# An antibody Fv against a MORN repeat protein

The binder covers a patch of strands and loops on a MORN repeat-containing protein from Cryobacterium. The surface is largely polar, with arginines and lysines set among threonines, a histidine and a glutamate. The binder is an antibody Fv with a heavy chain (HC) and a light chain (LC), each numbered sequentially rather than by an antibody scheme. All structures and binding effects here, however plausible, are computed predictions and not measurements.

Target sequence: MPQLNDDHRPGGEHTERYADGGIKATGHRVNGELEGYWEWFRKDGSKMRSGYFSHSVQVGEWITYNRSSEPHKTTQLKPPPATG

Starting design: VH: EVQLQESGPSLVKPSQTLSLTCSVTGDDIDSDEWSWIRKFPGNKLEYMGYIIDEGNTGYHPSLKSRISITRDTSKNQHYLQLSSVTTEDTATYYCANLMDDYWGEGTLVTVSA VL: DIVLTQSPATLSVTPGDSVSLSCRASQSISKLLHWYQQKSHESPRLLIKYATTRASGIPSRFSGSGSGTDFTLSINSVETEDFGMYFCQQGSNQVYTFGGGTKLEIK

The predicted pose of the binder on its target:
Amino acid sequence: MPQLNDDHRPGGEHTERYADGGIKATGHRVNGELEGYWEWFRKDGSKMRSGYFSHSVQVGEWITYNRSSEPHKTTQLKPPPATG
Amino acid sequence: EVQLQESGPSLVKPSQTLSLTCSVTGDDIDSDEWSWIRKFPGNKLEYMGYIIDEGNTGYHPSLKSRISITRDTSKNQHYLQLSSVTTEDTATYYCANLMDDYWGEGTLVTVSA
Amino acid sequence: DIVLTQSPATLSVTPGDSVSLSCRASQSISKLLHWYQQKSHESPRLLIKYATTRASGIPSRFSGSGSGTDFTLSINSVETEDFGMYFCQQGSNQVYTFGGGTKLEIK
């Protein structure tokens, strides 16, 4: 696990970058967990993947894109089981 | 420009582990989804699985107990391991990026005593 | 698992004929259906994406139609270079699947 994933700061927008400074991933964290909408990018800047998290668990619609920003694979992941 | 090349043994004995390497040039594997596909005698294709990173892989349900896809970003390679092979695993194996239609040339692996 | 059933298994034609190849999904996949061609001794290549959109560099004699569960690849005026295998592939699941294929061969 990258050390950035252990950030215990309050929730907020987070950006992970490649060594050359380009955006690799962007989204929000709440108490160190991935939450809400996230996007991932290739090194050339094209979007590679997008989707939603709840408590670092993938949920909802997940899309993988080709380099022309067209969805190639779209998957609906079921939400986590309800508590109780 | 982007090129994928499969390598590994062409003959594997039953019960052994089939191990193949996909070498990628012209692109960086750390930023995309990479797949393995095989074509059986009789011209049937089977999607075997993908890797995005070490924590994000997905496998065909029929292979889930025997398959592992891994990567080494420093070598720009990803790997297929298929354990406990039988003659039914004889096929041409391809590595690919299906999002942008990049395919290796394929490598025939024969499983025979 | 989403099962893709292609028919016919083999289609024998003379160059210049127009043909249609069928792919049926076991459940709705909307338009997330792609068509691939594989000639002898070659790797597959993408022909049609999203049921209807030709991939870059694909001749206009290839066209796709359908949505949901029933999809068709049409080849208008088959050329000798078109003989080979044709596969449909769904992109509506985390793990892709392919259809069983249709062999297009010379009559």
């Amino acid at each position: 696990m990258p050390q950035l994933n252990d950030d215990h700061r309050p929730g907020g927008e987070h950006t992970e970058r490649y060594a050359d400074g380009g955006i690799k991933a962007t989204g929000h964290r709440v108490n160190g967990e991935l939450e809400g909408y996230w996007e991932w990018f290739r090194k050339d800047g094209s979007k590679m993947r997008s989707g939603y998290f709840s408590h670092s668990v993938q949920v909802g619609e997940w899309i993988t894109y080709n380099r022309s920003s067209e969805p190639h694979k779209t998957t609906q992941l079921k939400p986590p089981p309800a508590t109780g | 420009e982007v090129q994928l090349q499969e390598s590994g043994p062409s003959l594997v004995k039953p019960s052994q582990t089939l191990s193949l390497t996909c070498s990628v040039t012209g692109d960086d594997i750390d930023s995309d989804e990479w797949s393995w596909i095989r074509k059986f005698p009789g011209n049937k294709l089977e999607y075997m699985g993908y890797i995005i990173d070490e924590g994000n892989t997905g496998y065909h349900p029929s292979l889930k107990s025997r398959i592992s896809i891994t990567r080494d970003t420093s070598k720009n390679q990803h790997y297929l391991q298929l354990s406990s092979v039988t003659t039914e695993d004889t096929a041409t194996y391809y590595c690919a990026n299906l999002m942008d239609d990049y395919w290796g040339e394929g490598t025939l692996v024969t499983v025979s005593a | 698992d989403i099962v893709l059933t292609q028919s016919p298994a083999t289609l024998s034609v003379t160059p210049g004929d127009s043909v249609s190849l069928s792919c049926r999904a076991s459940q709705s996949i909307s338009k997330l259906l792609h068509w691939y061609q594989q000639k002898s001794h070659e790797s597959p290549r993408l022909l049609i994406k999203y049921a209807t959109t030709r991939a870059s560099g694909i001749p206009s004699r290839f066209s796709g139609s359908g949505s949901g569960t029933d999809f068709t690849l049409s080849i208008n005026s088959v050329e000798t270079e078109d003989f080979g295998m044709y596969f449909c592939q769904q992109g509506s699941n985390q793990v892709y699947t392919f259809g069983g294929g249709t062999k297009l061969e010379i009559k």

Binder residues carry an HC or LC prefix, and residues without one belong to the target. At the start, acidic CDR-H1 faces K24, R42, K43, R67 and K73, CDR-H3 lies against T64 to R67 and H72, and the light chain follows E70 to T75. Each variant is built on the baseline, the best design so far, and compared with it.

## The heavy-chain loops

The HC N56→S variant is predicted to lose affinity. HC N56, in CDR-H2, only brushes R49 and Q58, and the shorter serine keeps no steady contact. Elsewhere HC D30 gives up its salt bridge to K24 and settles against K43, while HC D100 leaves N66. Asparagine's extra reach may matter, though such faint contacts explain little. The edit is dropped.

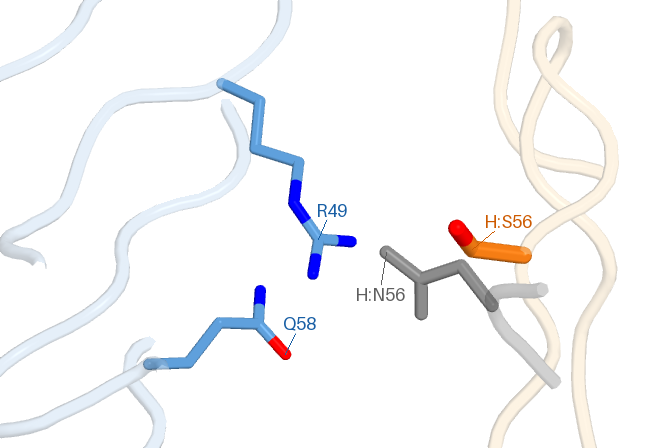
HC N56→S near target R49 and Q58, with the old side chain in gray, the new one in orange and target residues in blue. Dashes in these pictures mark polar contacts in a single prediction; the discussion ignores those that don't recur across predictions.

In the model, the HC S31→Y variant seems to bind less strongly than the baseline. The serine, in CDR-H1, rests against R42, whereas tyrosine merely grazes Y18, R42 and M48. HC D28 also stops packing against K43, and HC D30 loses K24. The ring probably disturbs this charged loop without finding a seat of its own, and the baseline stands.

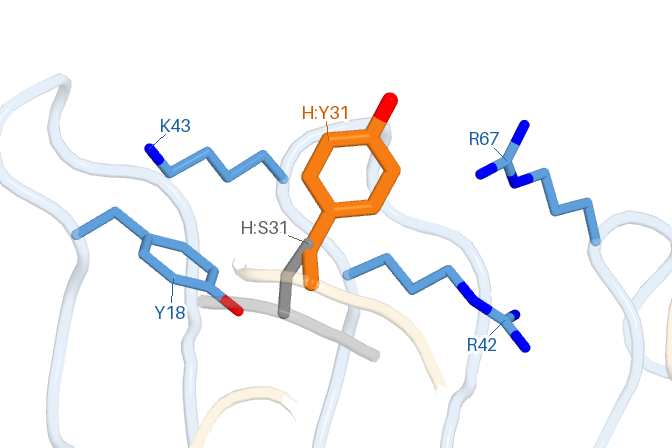
HC S31→Y with target Y18, R42, K43 and R67.

What HC E33→Y does, basically, is cut predicted binding sharply. The glutamate forms a salt bridge with K73. With tyrosine, the complex cannot be placed reliably, so there are no new contacts to read. Losing the charge, adding bulk, or both could be responsible. HC E33 stays.

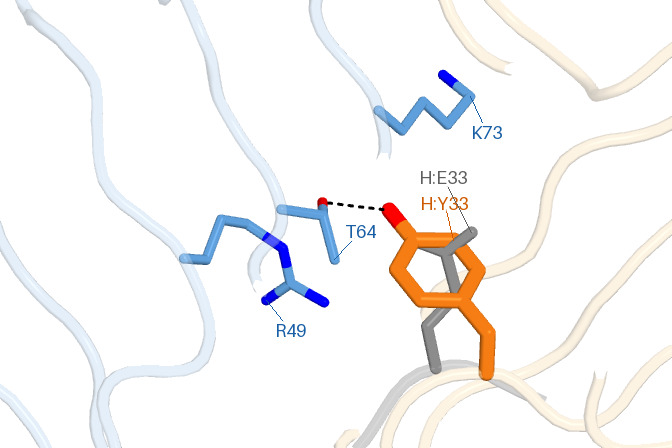
HC E33→Y with target R49, T64 and K73.

When HC D32→Q is introduced, predicted binding declines steeply. The aspartate lies against R42 and pairs with both R42 and R67, and the variant has no trustworthy binding geometry. Glutamine is polar but neutral and longer, which suggests that these arginines need a compact negative charge between them. The aspartate is retained.

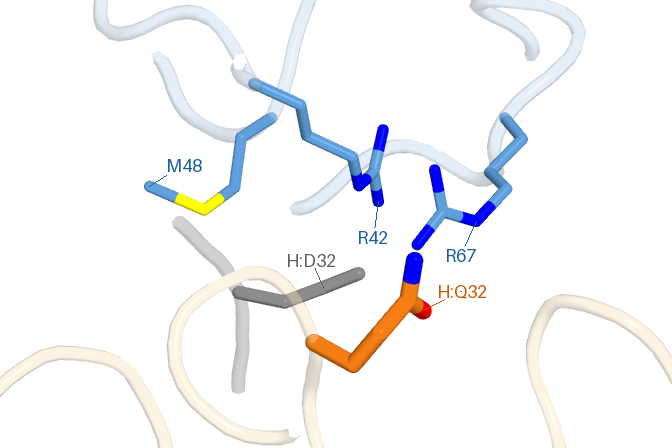
HC D32→Q with target R42, M48 and R67.

The model says HC Y50→Q and HC L98→F together greatly weaken the interface. In the baseline, HC Y50 of CDR-H2 hardly reaches K73, and HC L98 of CDR-H3 makes a backbone hydrogen bond to H72. The variant's placement is too uncertain to interpret. One edit removes a ring and the other adds one, but their effects cannot be separated, and neither is kept.

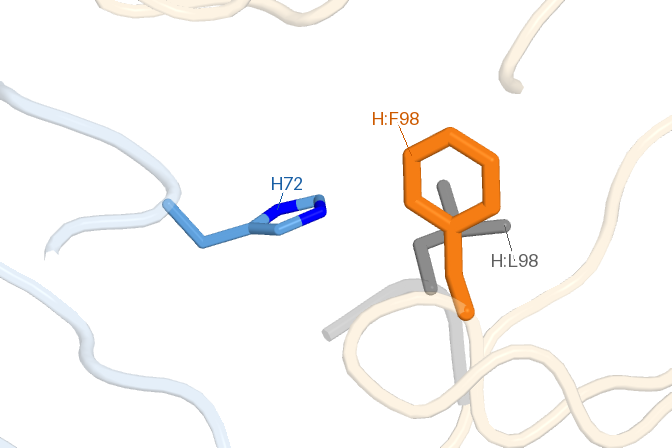
HC L98→F, one edit of the pair, with target H72.

## The light chain along E70 to T75

The LC Y50→R variant gains predicted affinity. The tyrosine, in CDR-L2, lies over E70 and P71 and hydrogen-bonds to the P71 backbone. Arginine gives up P71 but stays against E70 and forms a salt bridge with it, alongside the one from framework residue LC K49. Complementing this acidic spot on a mostly basic surface plausibly outweighs the lost contacts. This becomes the baseline.

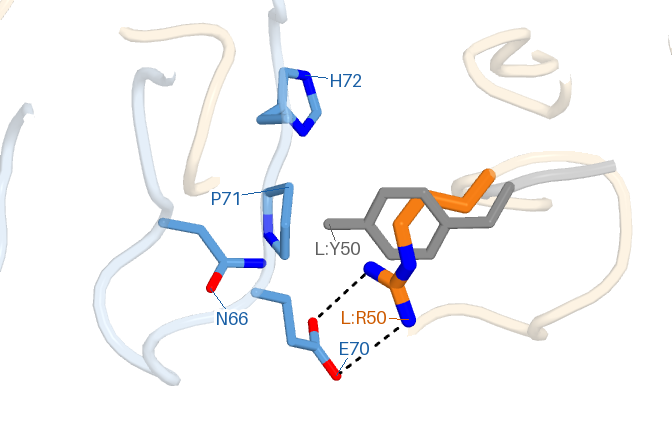
LC Y50→R with target N66, E70, P71 and H72.

The LC R50→K variant appears to bind the modelled target less strongly than the baseline. Lysine keeps the charge but only skims E70 and P71, losing both the packing and the salt bridge. Positive charge alone thus seems insufficient, and arginine's longer reach and flat guanidinium group may fit better. LC R50 remains.

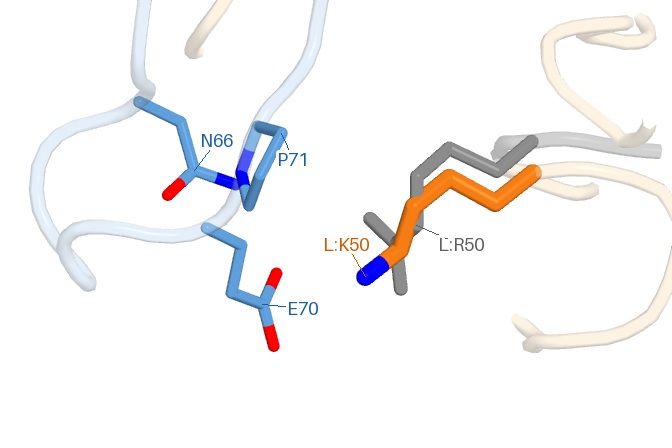
LC R50→K with target N66, E70 and P71.

The computed effect of LC N93→S is to boost binding. At this CDR-L3 position, asparagine and serine alike make only glancing contact with K73, T74 and T75, so the contacts do not explain the gain. A smaller side chain may let the loop settle more easily beside the strand. The edit joins the baseline.

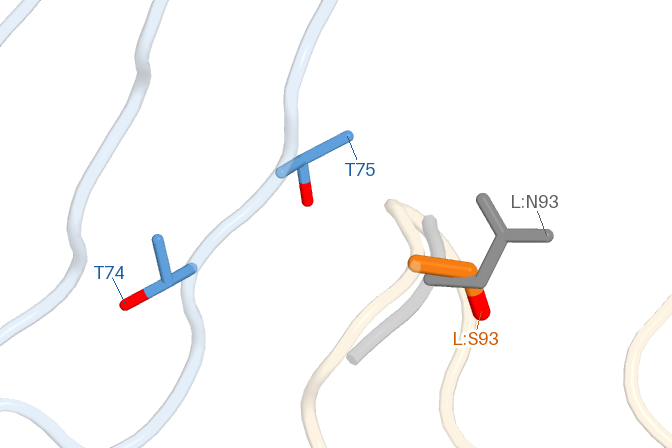
LC N93→S with target T74 and T75.

## CDR-H3 and CDR-L3 beside the H72 strand

With HC L98→Y in the baseline, predicted binding falls a long way. The backbone hydrogen bond to H72 disappears, and tyrosine only brushes H72 and K73. Neighbouring HC M99 comes away from Y65 and N66, a loss that a new LC H34 hydrogen bond to H72 evidently does not offset. An aromatic ring may be too bulky here, which would also fit the earlier pair containing phenylalanine. Leucine stays.

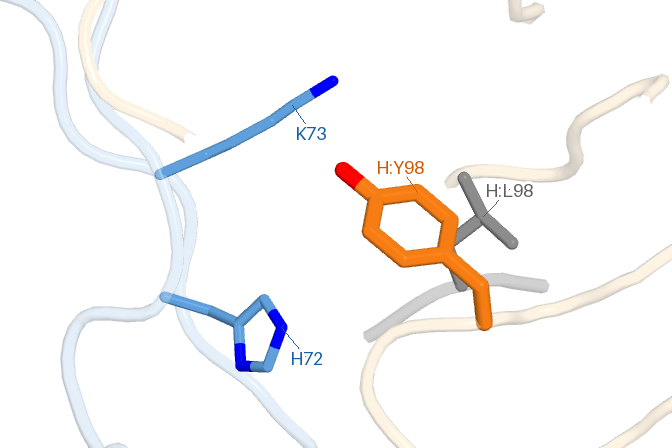
HC L98→Y with target H72 and K73.

According to the model, LC S92→L weakens the interface. The serine sits at the fringe of T74 and T75, and with leucine the backbone gains a hydrogen bond to T75. However, LC Q94 stops packing on T75 and LC Y96 loses its hydrogen bond to H72. The larger residue seems to shift CDR-L3 at its neighbours' expense, and it is not carried forward.

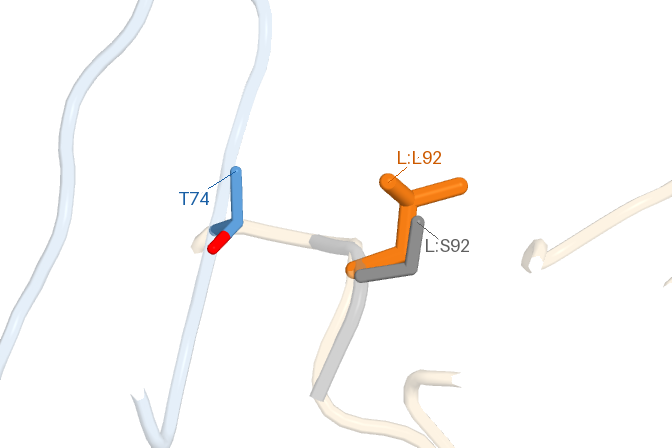
LC S92→L with target T74.

## The heavy chain around R42, R49 and R67

The variant with HC S31→D and HC G55→A is predicted to gain affinity. HC S31, which rests on Y18 in the current baseline, becomes an aspartate that lies against R42 and K43, hydrogen-bonds to the K43 backbone and forms a salt bridge with R67. HC position 55, in CDR-H2, has no lasting target contact as either residue.

Around them, HC D30 switches from K24 to K43, HC N56 hydrogen-bonds to R49, and the HC M99 backbone bonds to that of R67. HC L98 loses its bond to H72, so that bond seems dispensable. A small acid suits this basic cluster in a way tyrosine apparently does not, but neither edit is tested alone, and the gain belongs to the pair. Both enter the baseline.

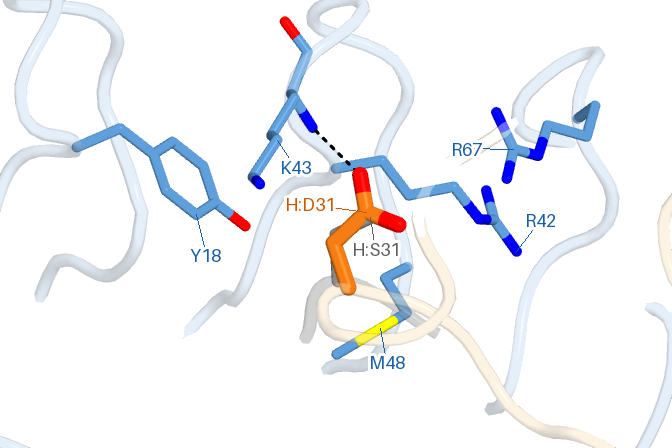
HC S31→D, one edit of the pair, with target Y18, R42, K43, M48 and R67.

It seems from the prediction that the HC M99→V variant binds less strongly than the baseline. Methionine spreads across T64, N66 and H72. Valine keeps N66 and H72 but loses T64 and the backbone bond to R67, and HC D31 also loses its R67 salt bridge. A short, branched side chain probably cannot span this surface as the long, flexible one does. Methionine is kept.

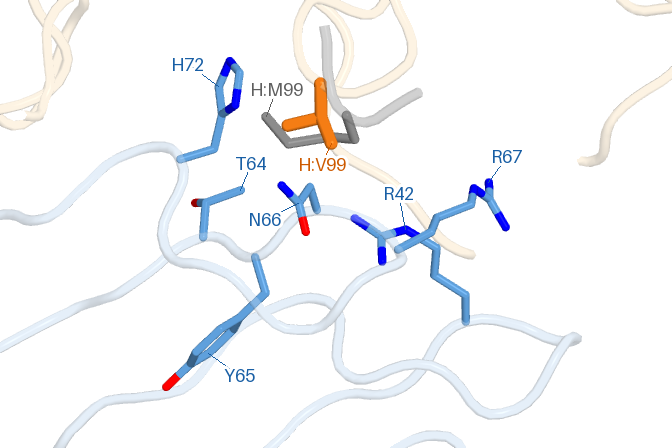
HC M99→V with target R42, T64, Y65, N66, R67 and H72.

What HC N56→D and HC D100→L do together is reduce predicted binding severely. In the baseline, HC N56 hydrogen-bonds to R49 and HC D100 lies against R67. The variant yields no dependable arrangement of the complex. Replacing an acid beside R67 with a hydrophobic residue is a plausible cause, but the other edit cannot be cleared. Both are discarded.

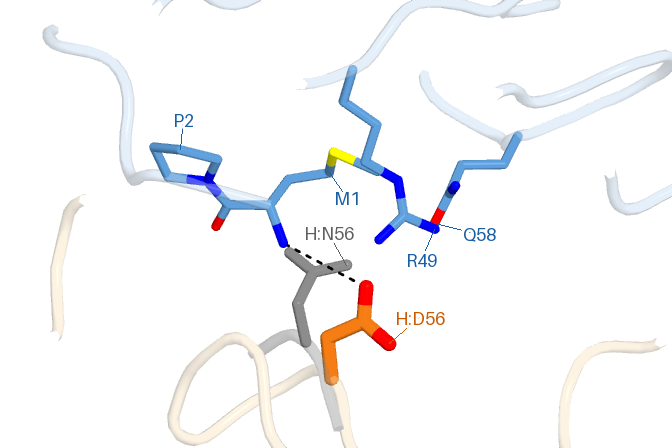
HC N56→D, one edit of the pair, with target M1, P2, R49 and Q58.

## The light-chain loops and CDR-H1

When the reversion LC R50→Y is introduced, computed binding declines. Tyrosine recovers its P71 packing and backbone hydrogen bond, and some CDR-H3 contacts return. Meanwhile the bonds from HC N56 to R49, HC M99 to R67 and LC S93 to T74 are lost. Arginine packs on E70 without a salt bridge in this baseline, so its advantage may involve general charge complementarity or the seating of the whole Fv. LC R50 stays.

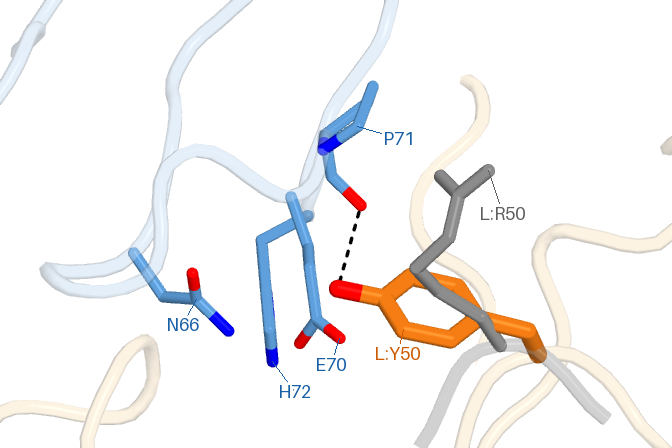
LC R50→Y with target N66, E70, P71 and H72.

The model says LC Y96→H leaves the interface about as strong as before. The tyrosine, in CDR-L3, hydrogen-bonds to H72 and packs against H72 and K73, while histidine keeps only the K73 packing. This suggests that a smaller ring suffices and that these H72 contacts add little. With no clear gain, the baseline keeps tyrosine.

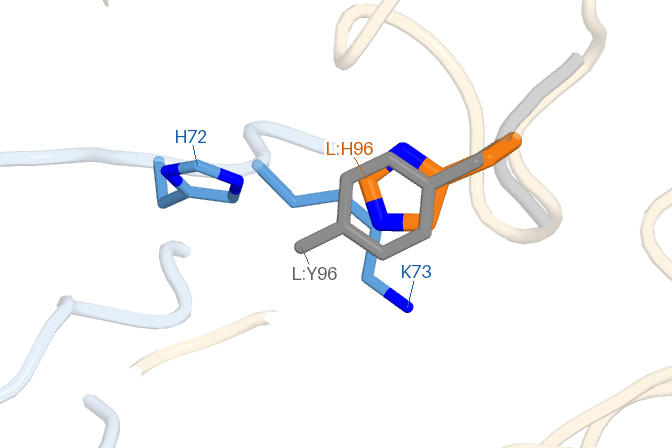
LC Y96→H with target H72 and K73.

The LC S30→R variant roughly keeps its predicted affinity. The serine, in CDR-L1, has no persistent contact. Arginine reaches E61 to form a salt bridge, and LC L32 picks up packing on H72. A salt bridge at the rim may barely repay the cost of desolvating and ordering a long side chain. The edit is not adopted.

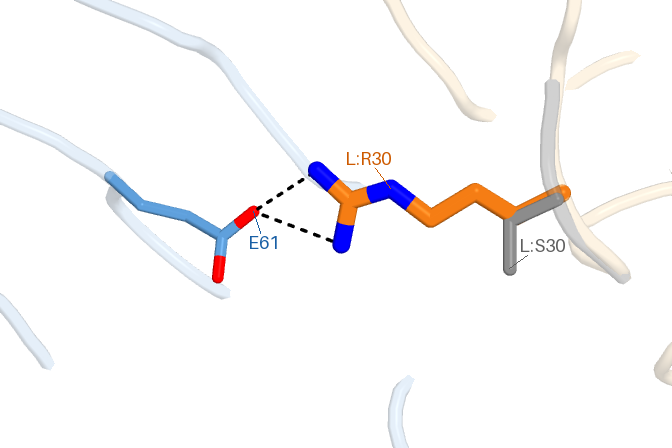
LC S30→R with target E61.

The HC I29→V variant seems, in the model, to bind about as strongly as the baseline. Neither residue holds a contact with the target, and removing a methyl group presumably leaves CDR-H1 much as it was. The baseline is unchanged.

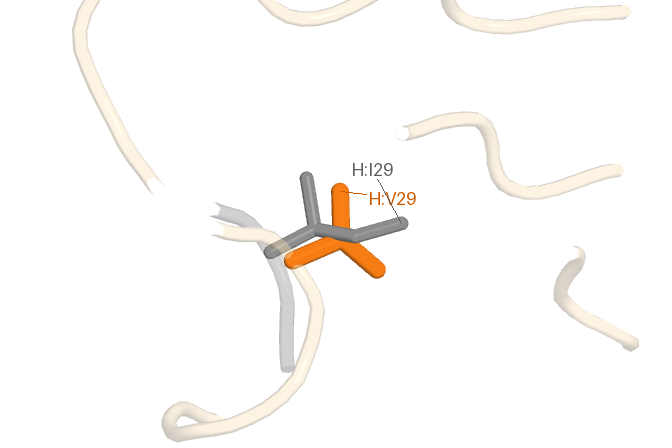
HC I29→V, with no target residue close enough to be drawn.

## The resulting design

The best design carries HC S31→D, HC G55→A, LC Y50→R and LC N93→S. It is predicted to bind far better than the start, and its interface is modelled with confidence.

Final design: VH: EVQLQESGPSLVKPSQTLSLTCSVTGDDIDDDEWSWIRKFPGNKLEYMGYIIDEANTGYHPSLKSRISITRDTSKNQHYLQLSSVTTEDTATYYCANLMDDYWGEGTLVTVSA VL: DIVLTQSPATLSVTPGDSVSLSCRASQSISKLLHWYQQKSHESPRLLIKRATTRASGIPSRFSGSGSGTDFTLSINSVETEDFGMYFCQQGSSQVYTFGGGTKLEIK

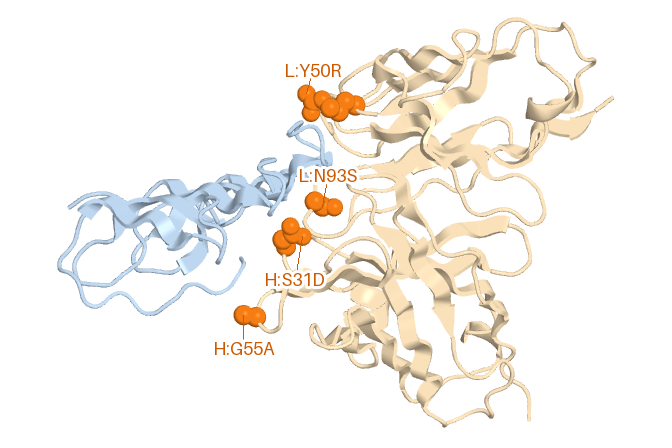
The whole final complex, with the target in pale blue, the binder in pale orange and the side chains that differ from the start as orange spheres.

## What this target wants

The predictions favor an acidic CDR-H1 against the target's basic residues. HC D32 pairs with R42 and R67, and HC E33 with K73, and the neutral replacement tried at each is very costly. HC D27, D28, D30 and D31 extend this network over K43 and R67, though the support for HC D31 comes only together with HC A55.

In CDR-H3, they favor leucine at HC 98, a long, flexible methionine at HC 99 across T64, N66 and H72, and, less certainly, aspartate at HC 100 beside R67. Near R49, asparagine at HC 56 is preferred to serine. On the light chain, arginine at LC 50 suits E70 better than lysine or tyrosine, and small serines at LC 92 and 93 suit a loop that meets K73 to T75 largely through backbone hydrogen bonds.

The models argue against aromatic bulk at HC 31, 33 and 98, leucine at LC 92, and shortening HC 99. HC 29, LC 30 and LC 96 tolerate the edits tried, and an added contact alone is no assurance of better predicted binding.